Substitutions in a nanobody modelled against a phage HTH DNA binding protein

The surface that the nanobody covers on its target, an HTH (helix-turn-helix) DNA binding protein from Caudoviricetes, spans parts of several helices and their adjoining loops. It combines aromatic and aliphatic side chains with polar and charged groups. All structures and outcomes described here are computed, and none has been confirmed by experiment.

Target sequence: MKEQLAECIRQWMLDNEMTQAEAAVFLETRQPRVNLIVNKKLDTISLGALVSYVELLGFKVKMEITQ

Starting nanobody sequence: EVQLVESGGGLVQTGDSLRLSCAASGSTSGIDWTAWFRQAPGKQRELVARVFSSGGLRYADFAKVRFTISRDTAKQTVYLQMSSLRPEDTAVYYCAVQANRWAYWGQGTQVTVSS

Computed backbone of the complex, before any changes:
């Protein structure tokens, strides 16, 4: 889950030719956090934070709970 | 594609007000938000304010008191009303739009505040 969200952010940066510093401004966060996202070092980044970033990029996140 | 044209910048005195305009054209139906950023000489670009298509607003801390973002959906224009301008507000102000995964930027408008 987290890796899929981080990959969306990474791909958005590539599509829009953004540096990590520029993406940090856009996402209202700091460059070190963007670096962690891009490199899939997600242990310290909550799922909620990643969902929020992806929604800023115009994606809609659906979660399914199955038994 | 979305095209953005900023206007309203200029040279003003400390304490003056200015209103910046960002006119959007092209494929504007998919806009998720419009925002103003600024970049002072030698500094990184920073958020000033953002308005979401829902009507939600977001301000940077330095802008909360002196600046107001607003939207005229009929004219597809977003405004930044700046009051009590100070020399540190001197920057190129950029309009930006997020639409359908794509980020669009305007050319920027210079605001210069003399002391």
């Amino acid at each position: 889950m987290k890796e899929q969200l981080a990959e969306c952010i990474r791909q958005w940066m590539l599509d829009n030719e953004m540096t990590q510093a520029e993406a940090a401004v856009f996402l209202e966060t700091r460059q070190p956090r963007v670096n962690l996202i891009v490199n899939k070092k997600l242990d310290t980044i909550s799922l909620g934070a990643l969902v929020s970033y992806v929604e800023l990029l115009g994606f809609k996140v659906k979660m399914e709970i199955t038994q | 594609e979305v095209q953005l044209v900023e206007s309203g910048g200029g040279l003003v005195q400390t304490g003056d007000s200015l209103r910046l305009s960002c006119a959007a054209s092209g494929s504007t139906s998919g806009i998720d938000w419009t925002a103003w950023f600024r970049q002072a000489p030698g500094k990184q670009r920073e958020l000033v304010a953002r308005v979401f298509s829902s009507g939600g607003l977001r301000y940077a801390d330095f802008a909360k008191v002196r600046f107001t973002i607003s939207r005229d959906t009929a004219k597809q224009t977003v405004y930044l009303q700046m009051s009590s301008l100070r020399p540190e507000d001197t920057a190129v102000y950029y309009c930006a739009v997020q639409a359908n995964r794509w980020a669009y930027w305007g050319q920027g408008t210079q605001v210069t505040v003399s002391s």

Residues are numbered sequentially along each chain, not by an antibody scheme. In the starting model, the binder's CDR3 loop lies against target Trp12, Asp15, Asn16, Phe26 and Leu57. CDR1 and CDR2 together cover target Phe26, Glu28 and Leu56, while framework side chains reach target Val25, Phe26 and Glu28. Every substitution is in the binder, and each variant is built from and compared with the current lead, the best design up to that point.

Gly56 to Ala adds a methyl group at a CDR2 position with no persistent target contact. The model returns essentially unaltered binding. The alanine also stays clear of the target, which probably explains the indifference, and Gly56 is kept.

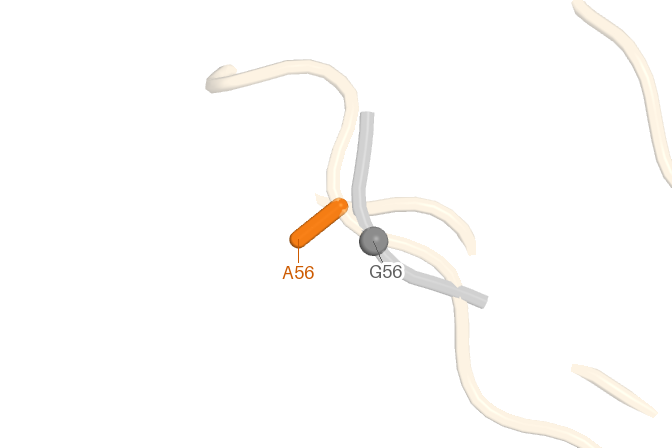
Gly56 to Ala, with no target residue near enough to draw; close-ups show the old side chain in gray, the new one in orange and target residues in blue. Dashes in these pictures mark polar contacts in a single prediction; the text follows the consensus of the predictions, so the two can differ.

Trp102 to Ile and Ala103 to Leu are tried together in CDR3. Trp102 rests against target Asp15, while Ala103 touches target Phe26 and hydrogen bonds through its backbone to target Asn16. Binding rises, according to the model, and the variant becomes the current lead. Ile102 only grazes target Asp15 and Asn16, but Leu103 keeps the backbone bond and spreads across target Asn16, Met18 and Phe26. Fuller coverage of this largely nonpolar patch is a plausible cause, although the substitutions are not separated.

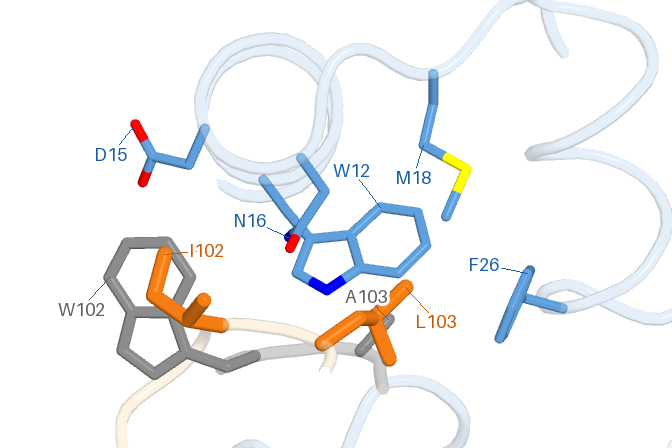
Trp102 to Ile and Ala103 to Leu, with target Trp12, Asp15, Asn16, Met18 and Phe26.

Phe52 to Pro replaces a CDR2 ring that lies against target Leu56, and Ile102 to Tyr enlarges the side chain skimming target Asp15 and Asn16. With both in place, predicted binding falls, and neither is kept. The model cannot place this variant reliably, so its contacts are unknown. Proline may give up the packing on target Leu56 or distort CDR2, but the tyrosine could also contribute.

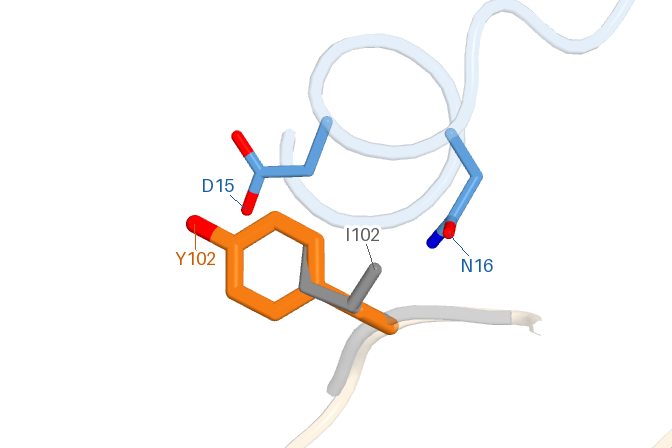
Ile102 to Tyr, with target Asp15 and Asn16.

Arg50 to Lys in CDR2 is paired with Arg101 to Leu in CDR3. In the current lead, Arg50 hydrogen bonds to the backbone of target Phe26 and Leu56, while Arg101 leans on target Phe59 and bonds through its own backbone to target Asn16. This variant is a stronger predicted binder and takes over as the current lead. Lys50 retains only the bond to target Leu56, Leu101 preserves the arginine's contacts, and binder Gln44 now reaches target Ala21 and Val25. Leucine may suit the aromatic surface at target Phe59 because it brings no charge there, though either substitution could account for the gain.

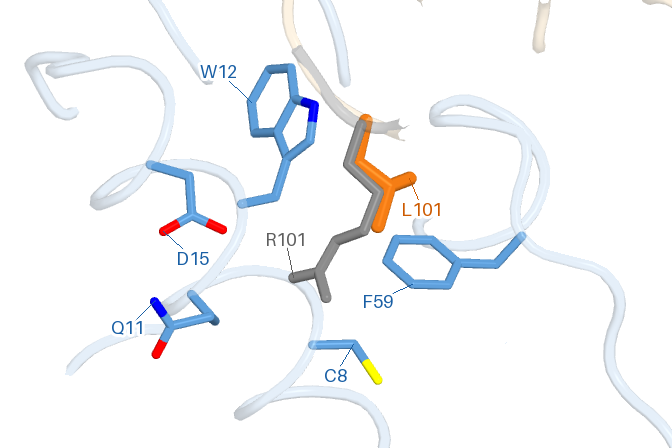
Arg101 to Leu, with target Cys8, Gln11, Trp12, Asp15 and Phe59.

Lys50 to Arg, Leu101 to Arg and Leu103 to Ala restore the starting residues at these positions. The outgoing residues meet the target at Leu56, at Asn16 and Phe59, and at Asn16, Met18 and Phe26, respectively. The model reports greatly impaired binding, and the current lead stands. Arg50 forms a salt bridge with target Glu28 and Arg101 keeps the leucine's contacts, but Ala103 no longer packs against target Asn16 or Met18. The added charge pair apparently fails to offset the reduced nonpolar coverage.

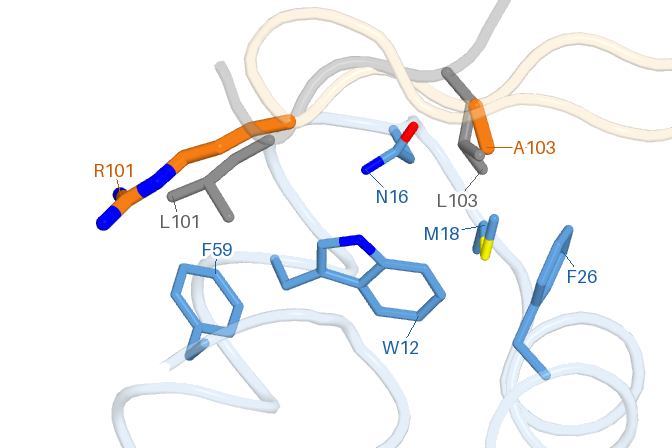
Leu101 to Arg and Leu103 to Ala, with target Trp12, Asn16, Met18, Phe26 and Phe59.

Leu101 to Val and Leu103 to Gly shorten the side chain on target Phe59 and remove the one on target Asn16, Met18 and Phe26. When the pair is tried, modelled binding drops sharply, so both leucines stay. No dependable bound structure emerges. Glycine probably leaves the nonpolar patch uncovered and loosens CDR3, although the valine's share is unknown.

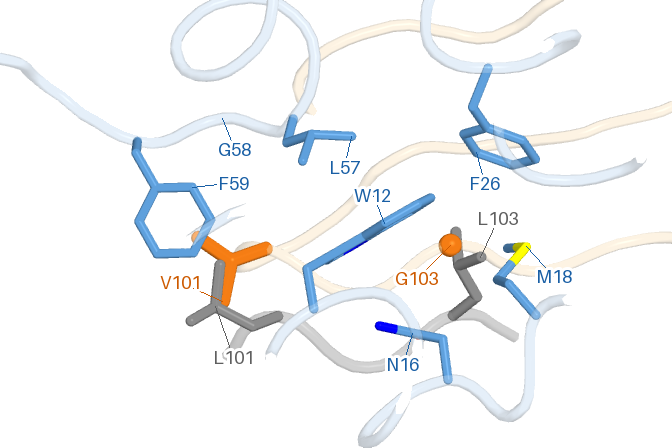
Leu101 to Val and Leu103 to Gly, with target residues including Trp12, Met18, Phe26 and Phe59.

Leu101 to Met and Leu103 to Phe put a longer chain at the contact with target Phe59 and a ring at the contact with target Met18 and Phe26. With these in place, predicted binding falls steeply, and the current lead is unchanged. The variant's position on the target is uncertain. Since both replacements are nonpolar, shape seems to matter as well as hydrophobicity at one or both sites.

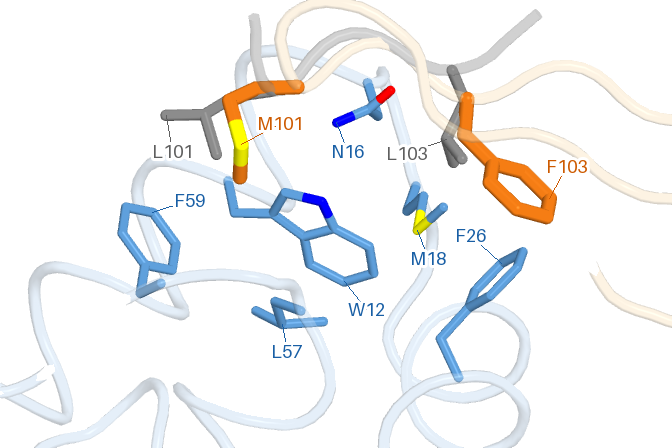
Leu101 to Met and Leu103 to Phe, with target Trp12, Asn16, Met18, Phe26, Leu57 and Phe59.

Thr34 to Met alters a CDR1 residue that makes no lasting contact with the target. The variant is about equal to the current lead in predicted binding and is not carried forward. Methionine finds no contact either, consistent with a side chain that points away from the interface.

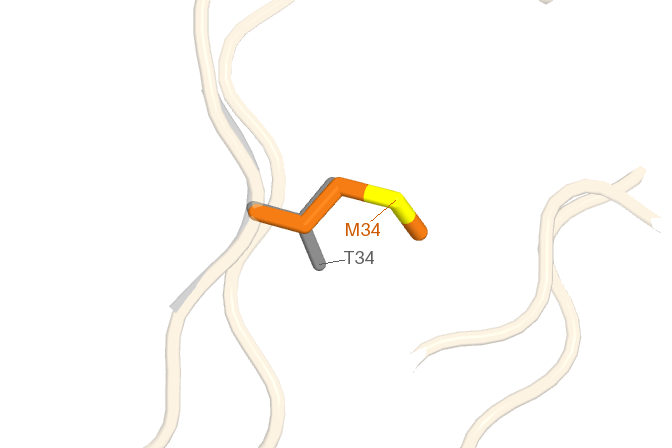
Thr34 to Met, with no target residue close enough to be shown.

Gln98 to Ser shortens a CDR3 side chain that hydrogen bonds to target Trp12 and to the backbone of target Leu57. The model indicates improved binding, making this the current lead. Ser98 merely brushes target Leu57, but binder Leu101 gains a backbone hydrogen bond to target Trp12 and packing against target Gly58, and binder Trp33 bonds to the backbone of target Leu56. The smaller residue may let its neighbours settle closer, outweighing the bonds it gives up.

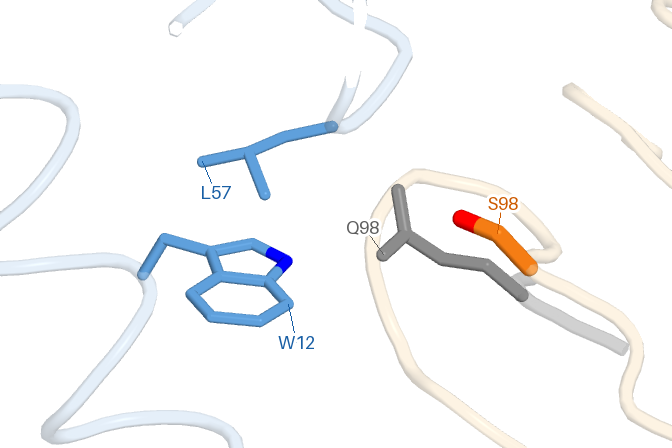
Gln98 to Ser, with target Trp12 and Leu57.

Leu103 to Thr is tried alone, at a residue that now covers target Trp12, Asn16, Met18 and Phe26. Binding drops heavily in the model, and leucine is retained. The prediction gives no trustworthy contacts, but the loss belongs to this position. A short, branched side chain bearing a hydroxyl is probably a poor match for the target's aromatic rings and methionine.

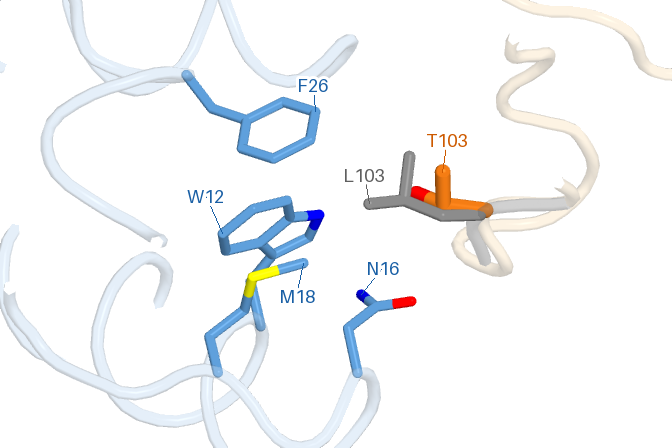
Leu103 to Thr, laid onto the earlier design's pose, with target Trp12, Asn16, Met18 and Phe26.

Ser53 to Asp in CDR2 accompanies Ile102 to Val and Leu103 to Pro. Ser53 has no stable contact, Ile102 skims target Asp15 and Asn16, and Leu103 covers the nonpolar patch while its backbone bonds to target Asn16. With all three in place, predicted binding rises, and the variant becomes the current lead. Asp53 forms a salt bridge with target Lys60, and Val102 remains peripheral. Pro103, which has no backbone NH, loses the bond to target Asn16 but sits against target Trp12, Met18 and Phe26. The new charge pair and a stiffer CDR3 may both help.

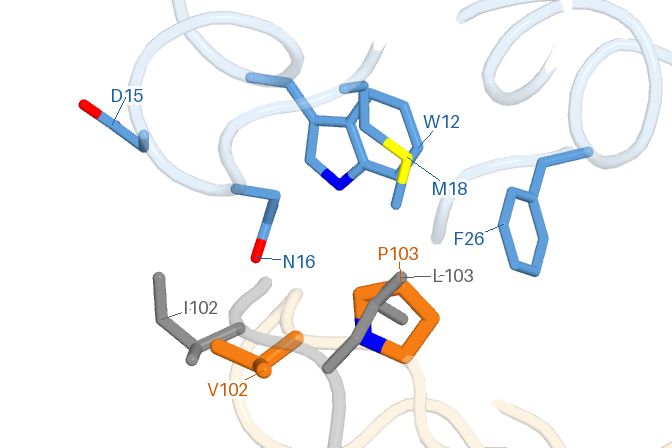
Ile102 to Val and Leu103 to Pro, with target Trp12, Asp15, Asn16, Met18 and Phe26.

Leu101 to Val and Pro103 to Gly change the residue lying on target Gly58 and Phe59 and the ring lying on target Trp12, Met18 and Phe26. This variant is a far weaker predicted binder than the current lead and is set aside. It has no reliably modelled pose. As when the same pair replaced two leucines, lost packing and a more flexible loop are likely causes.

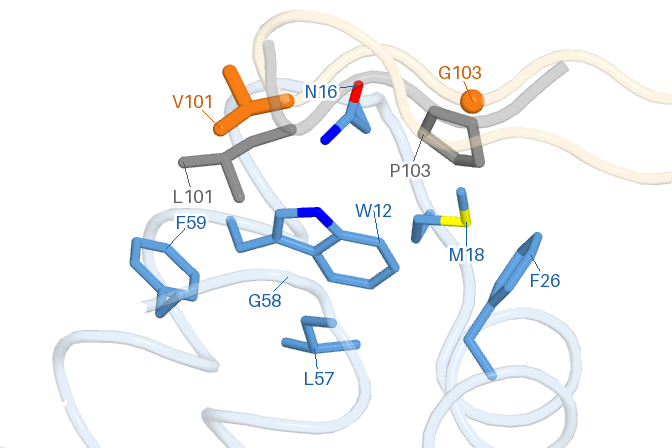
Leu101 to Val and Pro103 to Gly, laid onto the earlier design's pose, with target residues including Trp12, Met18, Phe26, Gly58 and Phe59.

Pro103 to Leu changes only the residue on target Trp12, Met18 and Phe26. The model gives impaired binding, so proline stays. Leucine restores the backbone bond to target Asn16 and touches target Trp12 and Phe26, but here it misses target Met18, and the binder's framework contacts shift. This isolates a benefit of proline in the current lead, and suggests that its fit or rigidity is worth more than the hydrogen bond.

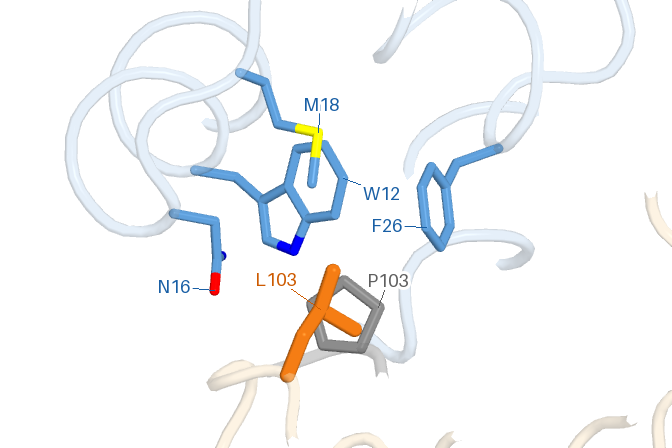
Pro103 to Leu, with target Trp12, Asn16, Met18 and Phe26.

Asp32 to Tyr in CDR1 is tried with Phe52 to Lys, replacing residues that rest on target Gly58 and Leu56, respectively. Computed binding drops a long way, and neither is adopted. The complex is too uncertain for contacts to be assigned. Tyrosine may crowd the target loop at Gly58, while lysine may be a poor partner for a nonpolar leucine.

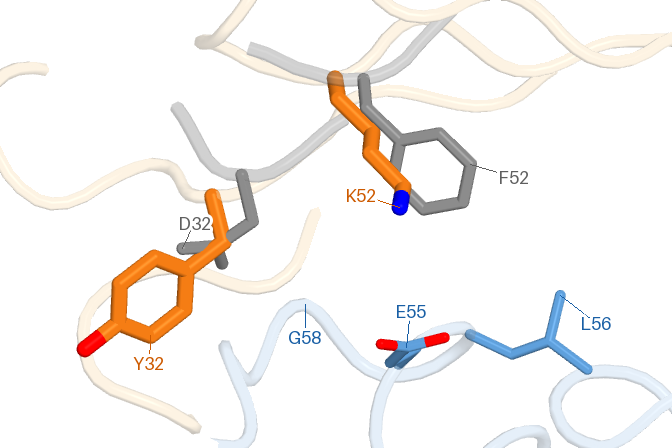
Asp32 to Tyr and Phe52 to Lys, with target Glu55, Leu56 and Gly58.

Phe52 to Asn and Ser98 to Val replace the ring on target Leu56 and the small residue beside target Leu57. With these in place, predicted binding falls sharply, leaving the current lead as it is. Asn52 makes no steady contact, whereas Val98 reaches target Phe26. Binder Asp32 leaves target Gly58 and binder Trp33 loses its bond to target Leu57, although binder Lys50 gains a salt bridge with target Glu28. Lost aromatic packing, displacement by the branched valine, or both could explain the result.

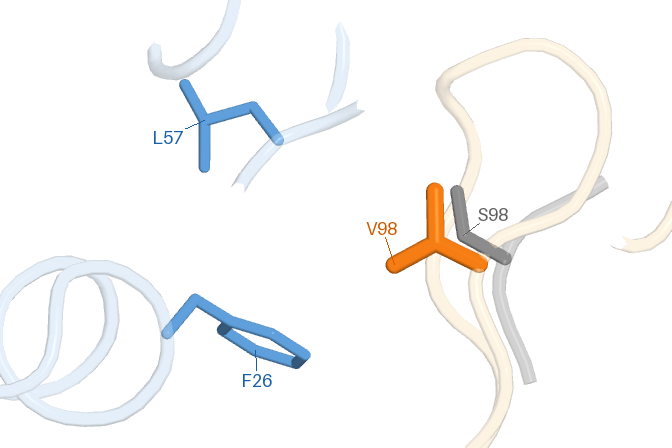
Ser98 to Val, with target Phe26 and Leu57.

Asp32 to Arg reverses a charge beside target Gly58, and Leu101 to Gln makes the residue on target Gly58 and Phe59 polar. The variant is a much weaker predicted binder than the current lead and is not kept. The model settles on no reliable arrangement. Arginine might be repelled by nearby target Lys60, and glutamine may suit the aromatic surface less well than leucine.

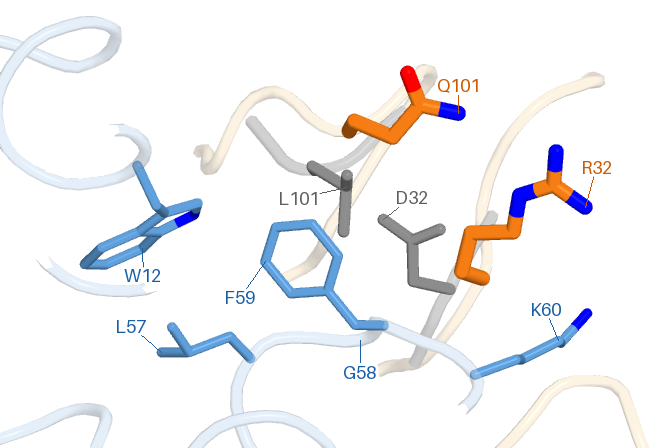
Asp32 to Arg and Leu101 to Gln, laid onto the earlier design's pose, with target Trp12, Leu57, Gly58, Phe59 and Lys60.

Asp32 to Tyr, Trp33 to Leu and Lys50 to Tyr are made together. Asp32 touches target Gly58, Trp33 lies on target Phe26 and bonds to the backbone of target Leu56 and Leu57, and Lys50 bonds to the backbone of target Leu56. The model yields severely impaired binding, and the current lead is retained. New contacts cannot be read with confidence. A leucine side chain cannot donate tryptophan's hydrogen bond, and the tyrosines may not fit, but their separate effects are unresolved.

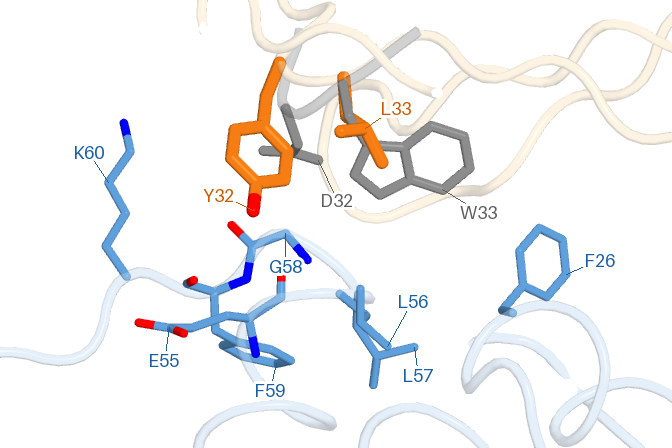
Asp32 to Tyr and Trp33 to Leu, with target Phe26 and the target stretch from Glu55 to Lys60.

The best design overall carries Arg50 to Lys, Ser53 to Asp, Gln98 to Ser, Arg101 to Leu, Trp102 to Val and Ala103 to Pro. It is predicted to bind far better than the starting nanobody, with a confidently modelled interface.

Final nanobody sequence: EVQLVESGGGLVQTGDSLRLSCAASGSTSGIDWTAWFRQAPGKQRELVAKVFDSGGLRYADFAKVRFTISRDTAKQTVYLQMSSLRPEDTAVYYCAVSANLVPYWGQGTQVTVSS

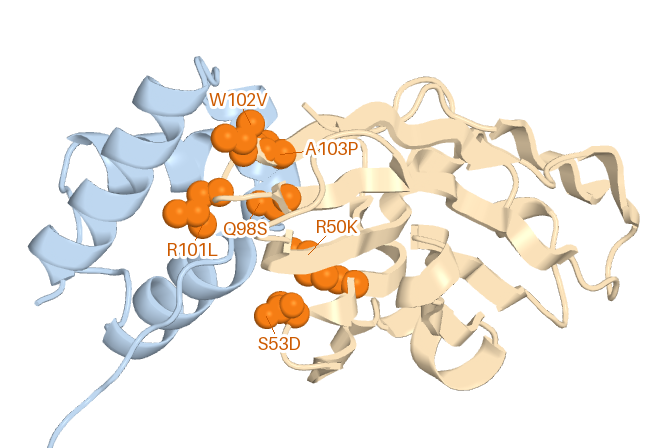
The final complex, with the target in pale blue, the binder in pale orange and the side chains that differ from the start as orange spheres.

Against this target, the predictions favor closely fitting nonpolar residues in CDR3. The clearest case is binder position 103, facing target Trp12, Met18 and Phe26, where proline is preferred to leucine and leucine strongly to threonine. They also favor a small serine over glutamine at binder position 98. Support for binder Leu101 on target Gly58 and Phe59, binder Phe52 on target Leu56 and binder Asp53 opposite target Lys60 comes only from combined substitutions. The same holds for binder Trp33 and Lys50, which donate hydrogen bonds to the target backbone around Leu56. Binder Arg58 pairs with target Glu28 and the framework covers target Val25 and Phe26, though these binder residues are not varied.

The predictions disfavor threonine at binder position 103 and, with less certain attribution, glycine, alanine or phenylalanine there, replacement of binder Leu101, Phe52 or Trp33, and a bulky or positive residue at binder position 32. The substitutions made away from the contacts, at binder positions 34 and 56, offer no predicted gain.